# Antibody Fv variants against UPF0231 protein AMR76_15490

Target, UPF0231 protein AMR76_15490 (residues unprefixed): MEFEFTKNTLLGEYYVTCSMEHQIVARWLQEEIAQDRTKIEHVLALLEKAHQCPAQEWSYPGREISLMICGDEVTVQDNALNYGHDIELESEFELYDSESVAQCGLEDFESLLMQWQDFLAGY

Starting Fv (heavy chain H:, light chain L:, each numbered sequentially): VH: QVELVQSGAEVKKPGESLKISCKGSGYKFSKAWIGWVRQAPGKGLEWMGIIILEHSEIRYSPSFQGQVTISADKSISTAYLQWSSLKASDTAMYYCARVMFLFTRAIILYWGQGTLVTVSS VL: DIALTQPASVSGSPGQSITISCTGTSSNIGGHNSVSWYQQHPGKAPKLMIYEVFNPYSGVSNRFSGSKSGNTASLTISGLQAEDEADYYCSSYDTSLKLLVFGGGTKLTVL

Computed backbone of the complex, before any changes:
Amino acid sequence: MEFEFTKNTLLGEYYVTCSMEHQIVARWLQEEIAQDRTKIEHVLALLEKAHQCPAQEWSYPGREISLMICGDEVTVQDNALNYGHDIELESEFELYDSESVAQCGLEDFESLLMQWQDFLAGY
Amino acid sequence: QVELVQSGAEVKKPGESLKISCKGSGYKFSKAWIGWVRQAPGKGLEWMGIIILEHSEIRYSPSFQGQVTISADKSISTAYLQWSSLKASDTAMYYCARVMFLFTRAIILYWGQGTLVTVSS
Amino acid sequence: DIALTQPASVSGSPGQSITISCTGTSSNIGGHNSVSWYQQHPGKAPKLMIYEVFNPYSGVSNRFSGSKSGNTASLTISGLQAEDEADYYCSSYDTSLKLLVFGGGTKLTVL
Repeated sequence: MEFEFTKNTLLGEYYVTCSMEHQIVARWLQEEIAQDRTKIEHVLALLEKAHQCPAQEWSYPGREISLMICGDEVTVQDNALNYGHDIELESEFELYDSESVAQCGLEDFESLLMQWQDFLAGY
Repeated sequence: QVELVQSGAEVKKPGESLKISCKGSGYKFSKAWIGWVRQAPGKGLEWMGIIILEHSEIRYSPSFQGQVTISADKSISTAYLQWSSLKASDTAMYYCARVMFLFTRAIILYWGQGTLVTVSS
Repeated sequence: DIALTQPASVSGSPGQSITISCTGTSSNIGGHNSVSWYQQHPGKAPKLMIYEVFNPYSGVSNRFSGSKSGNTASLTISGLQAEDEADYYCSSYDTSLKLLVFGGGTKLTVL
């Protein structure tokens, strides 16, 4: 899982790009978190709670993209997929759409947020 | 920013019909789950039901099944709550809300400002 | 049909801590972590404070915390301030009924 961070100094905008299988994670970071340090700190604290209590299910609801954390895994998911949580709506199409859902390790996700935080600070 | 903007307050007589609205901002509201919550004067919150805007799929609380109609116009990201014949007991504040289900957990992220409906003779 | 049980009112002085209880069943509180807490000031829409029993929502003060034991969830507000005076509602998804349920609400008075 590799991410690249770019700042457009003319527009004052920040961009995140990544490998194809993690595109929704880049979208989440850019669209849901952006430059909001309070949100970064909140998610990092949530990851720490999840690490301490791995049997519990933890979430971070976003406007369009949400985190779901259980065990040592973070699922980043488009809110539209919550629509089909009924067993009859669990279609095979959800398995093929990396732009709608991705999973990564808790440590890798924590590292991503720390790197984003450092990037925003100018390091 | 996500906003839910509801139609204005209504003063009605028993037996009249009424349709109130809840408009969300932006494209992605067409995929939202929009719930309705009633709050009678001086009383608590009551779950009425939910609509999934993308498919116009509706689930009513048993207490409200057949009492109201929930609907939507997806092209304008608007949900509706409608009565065919109002009763005095329908006097309440009505909220629309954006609902999320994560791990089978319902979370109301955003609330509209509310629509006060007053039904009196 | 199923409502969560809350005390009608609680009160405290500025700087104190108070706890509001929310009691249900195993299908809505005890069996899973789906309790949310909402704050409602007079004339305003409710606002999400705590979700998934324990988690403060984005922008919510760390003075607000949640817990549960068995079929009873609790909201604790520490360091009470005048602006905390409001109505507080718990809610949860009932997995047997497949619908959202609310508590009756608790009026918090700050004296």

All structures and binding outcomes below are computational estimates, and none has been measured.

## H: phenylalanine 103 to valine

In a word, the prediction for this mutation is worse. H:Phe103, in CDR-H3, rests against target residues Glu57 and Met68, whereas the valine candidate cannot be placed reliably on the target. Valine is probably too short to replace the ring.

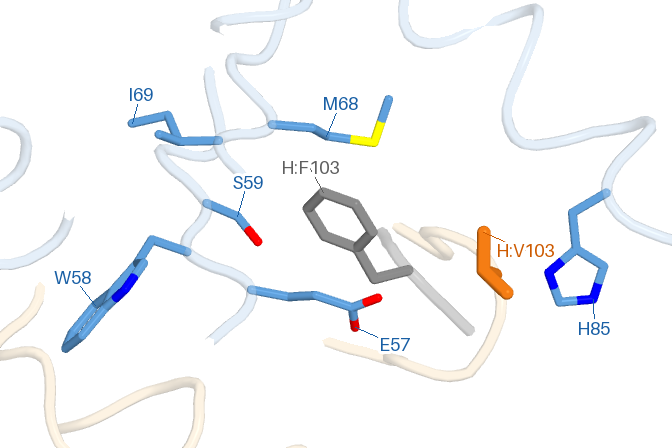
H: phenylalanine 103 (gray) to valine (orange), overlaid on the baseline pose, with target residues including Glu57 and Met68 in blue. The close-ups each come from a single predicted structure, whose polar contacts are dashed; the text counts only contacts that most of the models share.

## H: leucine 102 to isoleucine

In this candidate, predicted recognition of the target is poorer than in the baseline. H:Leu102, also in CDR-H3, touches Ser59, Pro61, Ser66 and Met68, and isoleucine yields no dependable binding geometry. Because the two residues are isomers, shape appears to matter here as well as hydrophobicity.

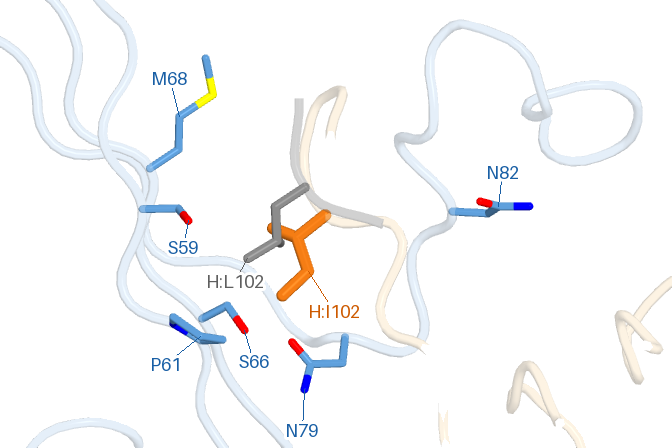
H: leucine 102 to isoleucine, with target Ser59, Pro61, Ser66 and Met68.

## H: glutamate 54 to valine

This CDR-H2 mutation is likely an improvement, and it joins the baseline. The glutamate has no persistent target contact, while valine packs against Ala80. A small nonpolar side chain plausibly suits the alanine methyl group better than a carboxylate does.

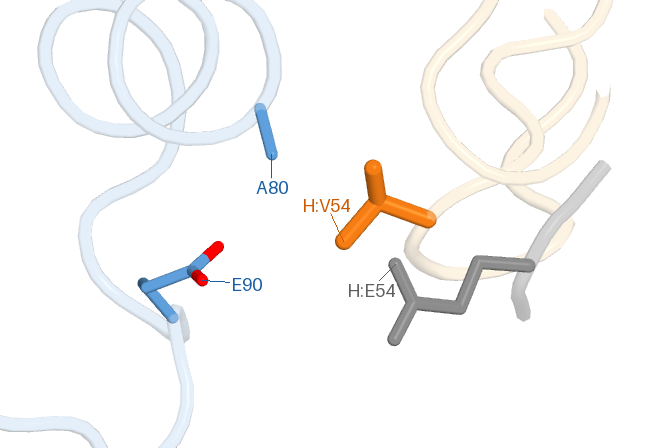
H: glutamate 54 to valine, with target Ala80 and Glu90.

## H: lysine 28 to threonine

Threonine at this CDR-H1 position is predicted to give a better binder and is carried forward. Both residues hydrogen-bond to Glu64 through their backbone, but threonine replaces the lysine's packing with a second hydrogen bond, which may explain the gain. CDR-H3 also adds contacts: H:Phe101 with Tyr83, H:Phe103 with Cys70, and H:Arg105 with the Glu57 backbone.

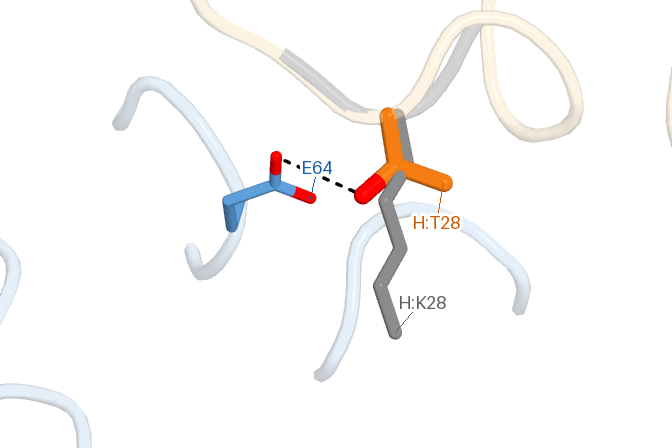
H: lysine 28 to threonine, with target Glu64.

## H: phenylalanine 101 to valine

The computed verdict on this CDR-H3 mutation is unfavorable. Phenylalanine lies against Tyr83, whereas valine meets Gly84 instead. Losing the contact between aromatic side chains seems to outweigh new packing by H:Trp33 on Ile87, H:Phe103 on Ser59 and H:Thr104 on His85.

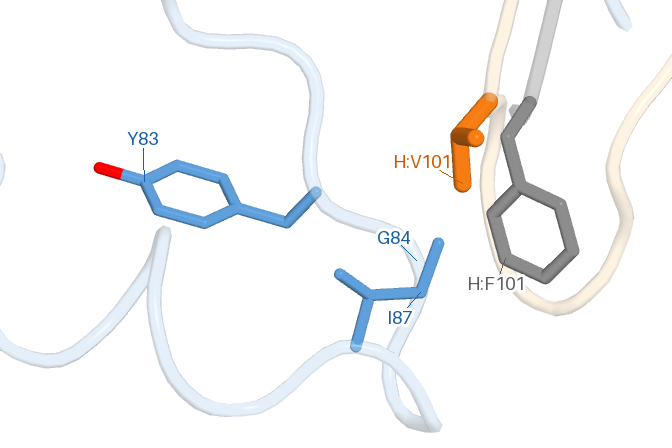
H: phenylalanine 101 to valine, with target Tyr83, Gly84 and Ile87.

## L: asparagine 33 to serine

With serine here, modelled recognition is far poorer than in the baseline. L:Asn33, in CDR-L1, hydrogen-bonds to Gln56, and the mutant has no well-defined placement on the target. Although serine is also polar, it may be too short to make that bond.

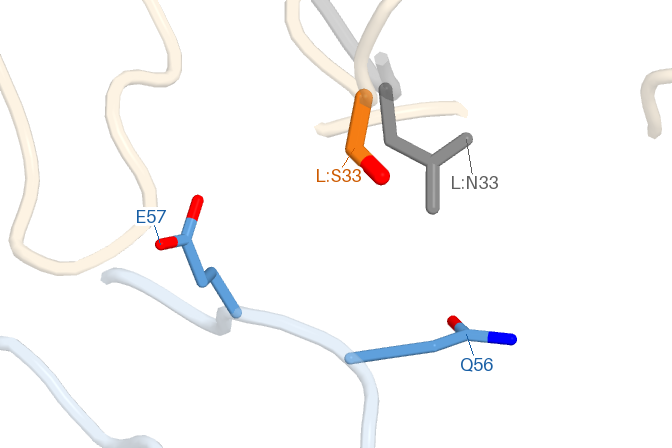
L: asparagine 33 to serine, overlaid on the baseline pose, with target Gln56 and Glu57.

## H: phenylalanine 101 to leucine

This mutation is likely a setback. Leucine makes a backbone hydrogen bond to Asn82 but gives up the packing on Tyr83, and H:Phe103 loses Cys70. Neither aliphatic replacement retains the Tyr83 contact, which suggests a preference for an aromatic ring.

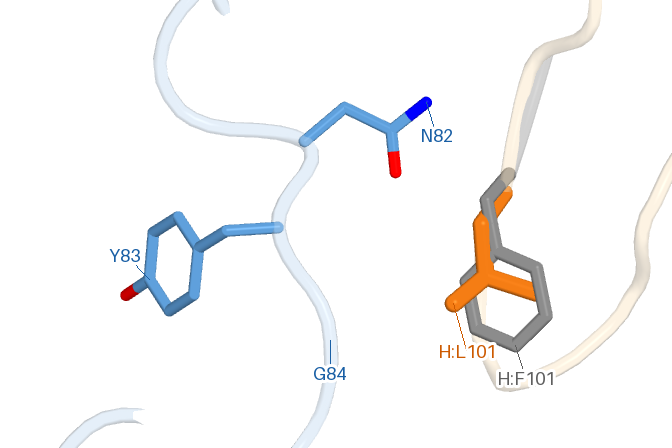
H: phenylalanine 101 to leucine, with target Asn82, Tyr83 and Gly84.

## H: tryptophan 33 to leucine

Leucine at this CDR-H1 position is expected to give a poorer binder than the baseline. Tryptophan covers Asn82, Tyr83 and Gly84, of which leucine keeps only Tyr83. L:Lys98 gains a contact with Asp86, but the heavy chain loses contacts with Arg63, Ser66 and Glu57. Leucine may suffer because it covers less of the loop and offers no polar group in exchange.

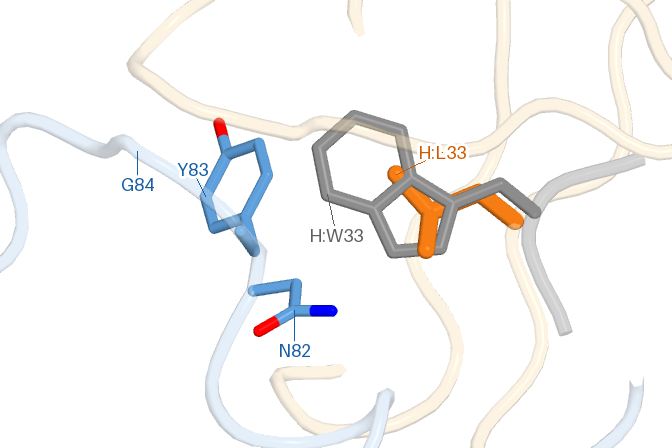
H: tryptophan 33 to leucine, with target Asn82, Tyr83 and Gly84.

## H: tryptophan 33 to asparagine

In short, this candidate is predicted to be better, and it becomes the baseline. Asparagine trades the broad packing of tryptophan for a hydrogen bond to the Asn82 backbone, and L:Lys98 forms a salt bridge with Asp86. These polar interactions, which the leucine candidate lacks, apparently outweigh lost hydrogen bonds to Arg63 and Glu57 and lost packing on Ser66.

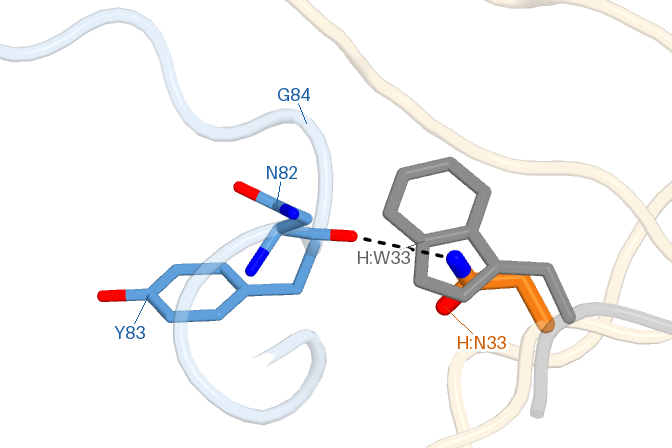
H: tryptophan 33 to asparagine, with target Asn82, Tyr83 and Gly84.

## H: phenylalanine 103 to arginine

In the arginine candidate, computed recognition falls far below that of the baseline. The phenyl ring sits against Glu57, Met68, Ile69 and Cys70, while arginine only grazes the surface. Despite some gains elsewhere, H:Leu102 loses Ser59 and Pro61, and H:Asn33 loses its bond to Asn82. A charged group probably fits poorly on this largely nonpolar patch.

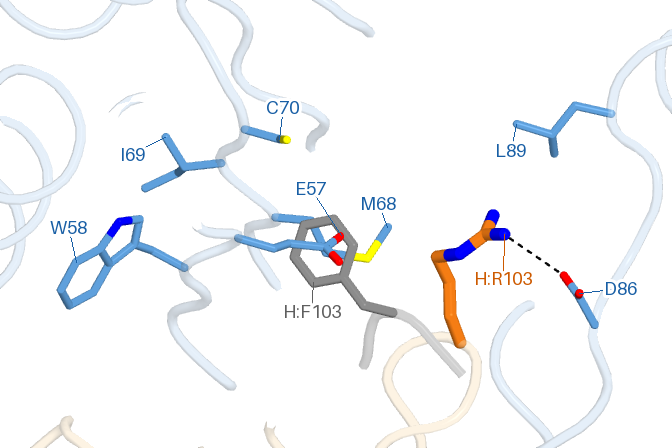
H: phenylalanine 103 to arginine, with target Glu57, Met68, Ile69 and Cys70.

## H: leucine 102 to glutamine

This mutation is likely a major setback. Leucine contacts Ser59, Pro61 and Met68, but with glutamine the arrangement of the complex becomes uncertain. Burying an amide beside proline and methionine may cost hydration without supplying hydrogen bonds in return.

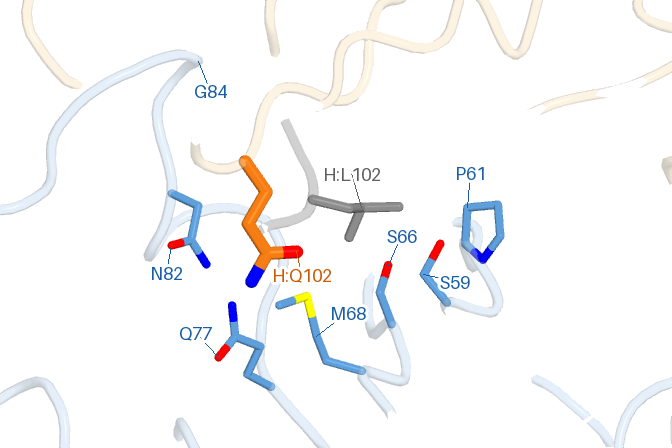
H: leucine 102 to glutamine, with target Ser59, Pro61 and Met68.

## H: leucine 102 to isoleucine, on the updated baseline

Isoleucine is again predicted to give a poorer binder. This time it keeps the leucine's partners, Ser59, Pro61 and Met68, so its own contacts do not explain the result. Elsewhere, H:Gly26 and H:Phe101 gain contacts, but H:Phe103 loses Ile69 and Cys70, and H:Asn33 loses its bond to Asn82. Branching closer to the backbone may shift the loop.

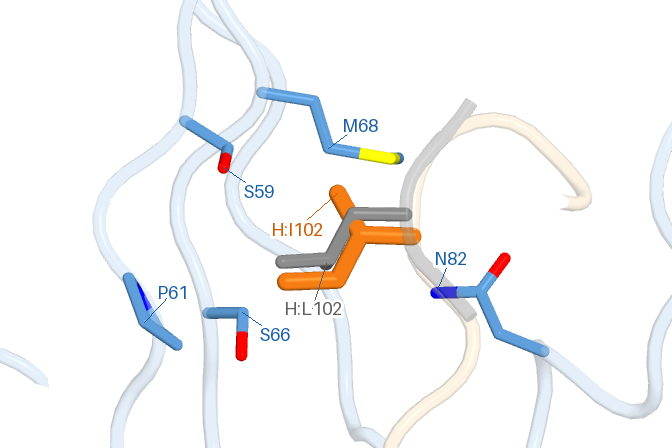
H: leucine 102 to isoleucine, with target Ser59, Pro61, Met68 and Asn82.

## L: phenylalanine 54 to methionine

The predicted effect of this CDR-L2 mutation is best summed up as neutral, and the baseline keeps phenylalanine. Both side chains lie against Gln56 and Trp58, suggesting that a flexible hydrophobic group can stand in for the ring. H:Phe101 gains Asn82, while H:Leu102 loses Met68 and L:Lys98 loses its salt bridge.

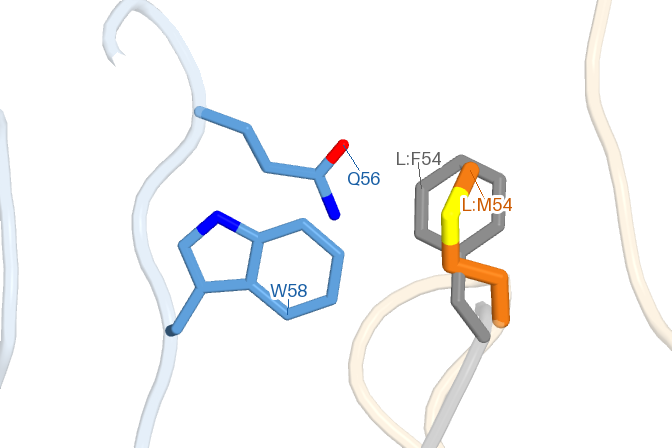
L: phenylalanine 54 to methionine, with target Gln56 and Trp58.

## L: tyrosine 51 to arginine

With arginine at this framework position, predicted recognition is much poorer than in the baseline. Tyrosine packs against Ser59 and Pro61 and hydrogen-bonds to the Ser59 backbone, whereas arginine gives no trustworthy model of the complex. A flexible, charged chain is presumably a poor substitute for a flat ring against proline.

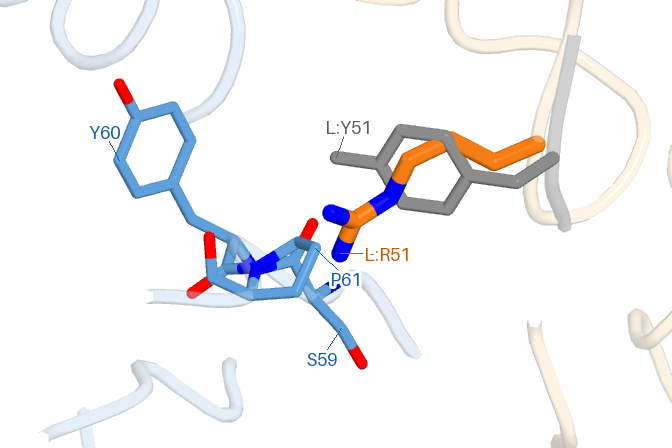
L: tyrosine 51 to arginine, overlaid on the baseline pose, with target Ser59, Tyr60 and Pro61.

## L: tyrosine 51 to phenylalanine

This mutation is likely an improvement and is retained. The ring still meets Ser59 and Pro61, and the lost hydrogen bond appears dispensable. H:Phe101 gains packing and a backbone hydrogen bond with Asn82, and L:Glu52 reaches Trp58. These additions may more than offset the loss of the H:Leu102 contact with Met68 and the L:Lys98 salt bridge.

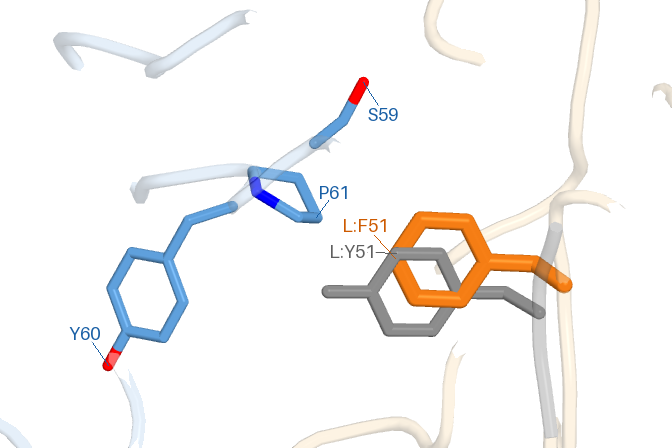
L: tyrosine 51 to phenylalanine, with target Ser59, Tyr60 and Pro61.

## Final design and target preferences

The best candidate combines H: lysine 28 to threonine, H: tryptophan 33 to asparagine, H: glutamate 54 to valine and L: tyrosine 51 to phenylalanine. It is predicted to be far better than the starting Fv, and its interface is modelled with confidence.

Final Fv: VH: QVELVQSGAEVKKPGESLKISCKGSGYTFSKANIGWVRQAPGKGLEWMGIIILVHSEIRYSPSFQGQVTISADKSISTAYLQWSSLKASDTAMYYCARVMFLFTRAIILYWGQGTLVTVSS VL: DIALTQPASVSGSPGQSITISCTGTSSNIGGHNSVSWYQQHPGKAPKLMIFEVFNPYSGVSNRFSGSKSGNTASLTISGLQAEDEADYYCSSYDTSLKLLVFGGGTKLTVL

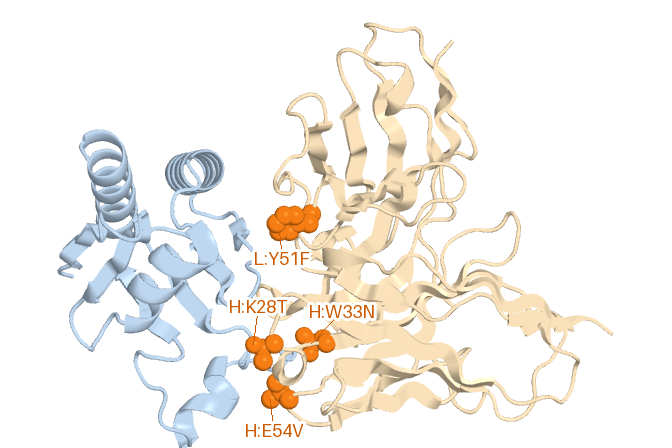
The final complex, with the target in pale blue, the Fv in pale orange and the mutated side chains as orange spheres.

The predictions favor a hydrophobic core of specific shape: H:Phe103 against Glu57 and the strand from Met68 to Cys70, with H:Leu102 and L:Phe51 against Ser59 and Pro61. Nearby, L:54 accepts phenylalanine or methionine. Along the target loop from Ala80 to Gly84, they favor an aromatic ring at H:101, a small nonpolar residue at H:54 and a hydrogen-bonding asparagine at H:33. Threonine is preferred at H:28, facing Glu64, and asparagine over serine at L:33. H:Lys31 and H:Arg105 supply modelled salt bridges, although neither is varied here.

The predictions argue most strongly against arginine at H:103 or L:51, glutamine at H:102 and serine at L:33. They also disfavor seemingly conservative hydrophobic exchanges that remove the ring at H:101 or H:103 or move the branch point at H:102.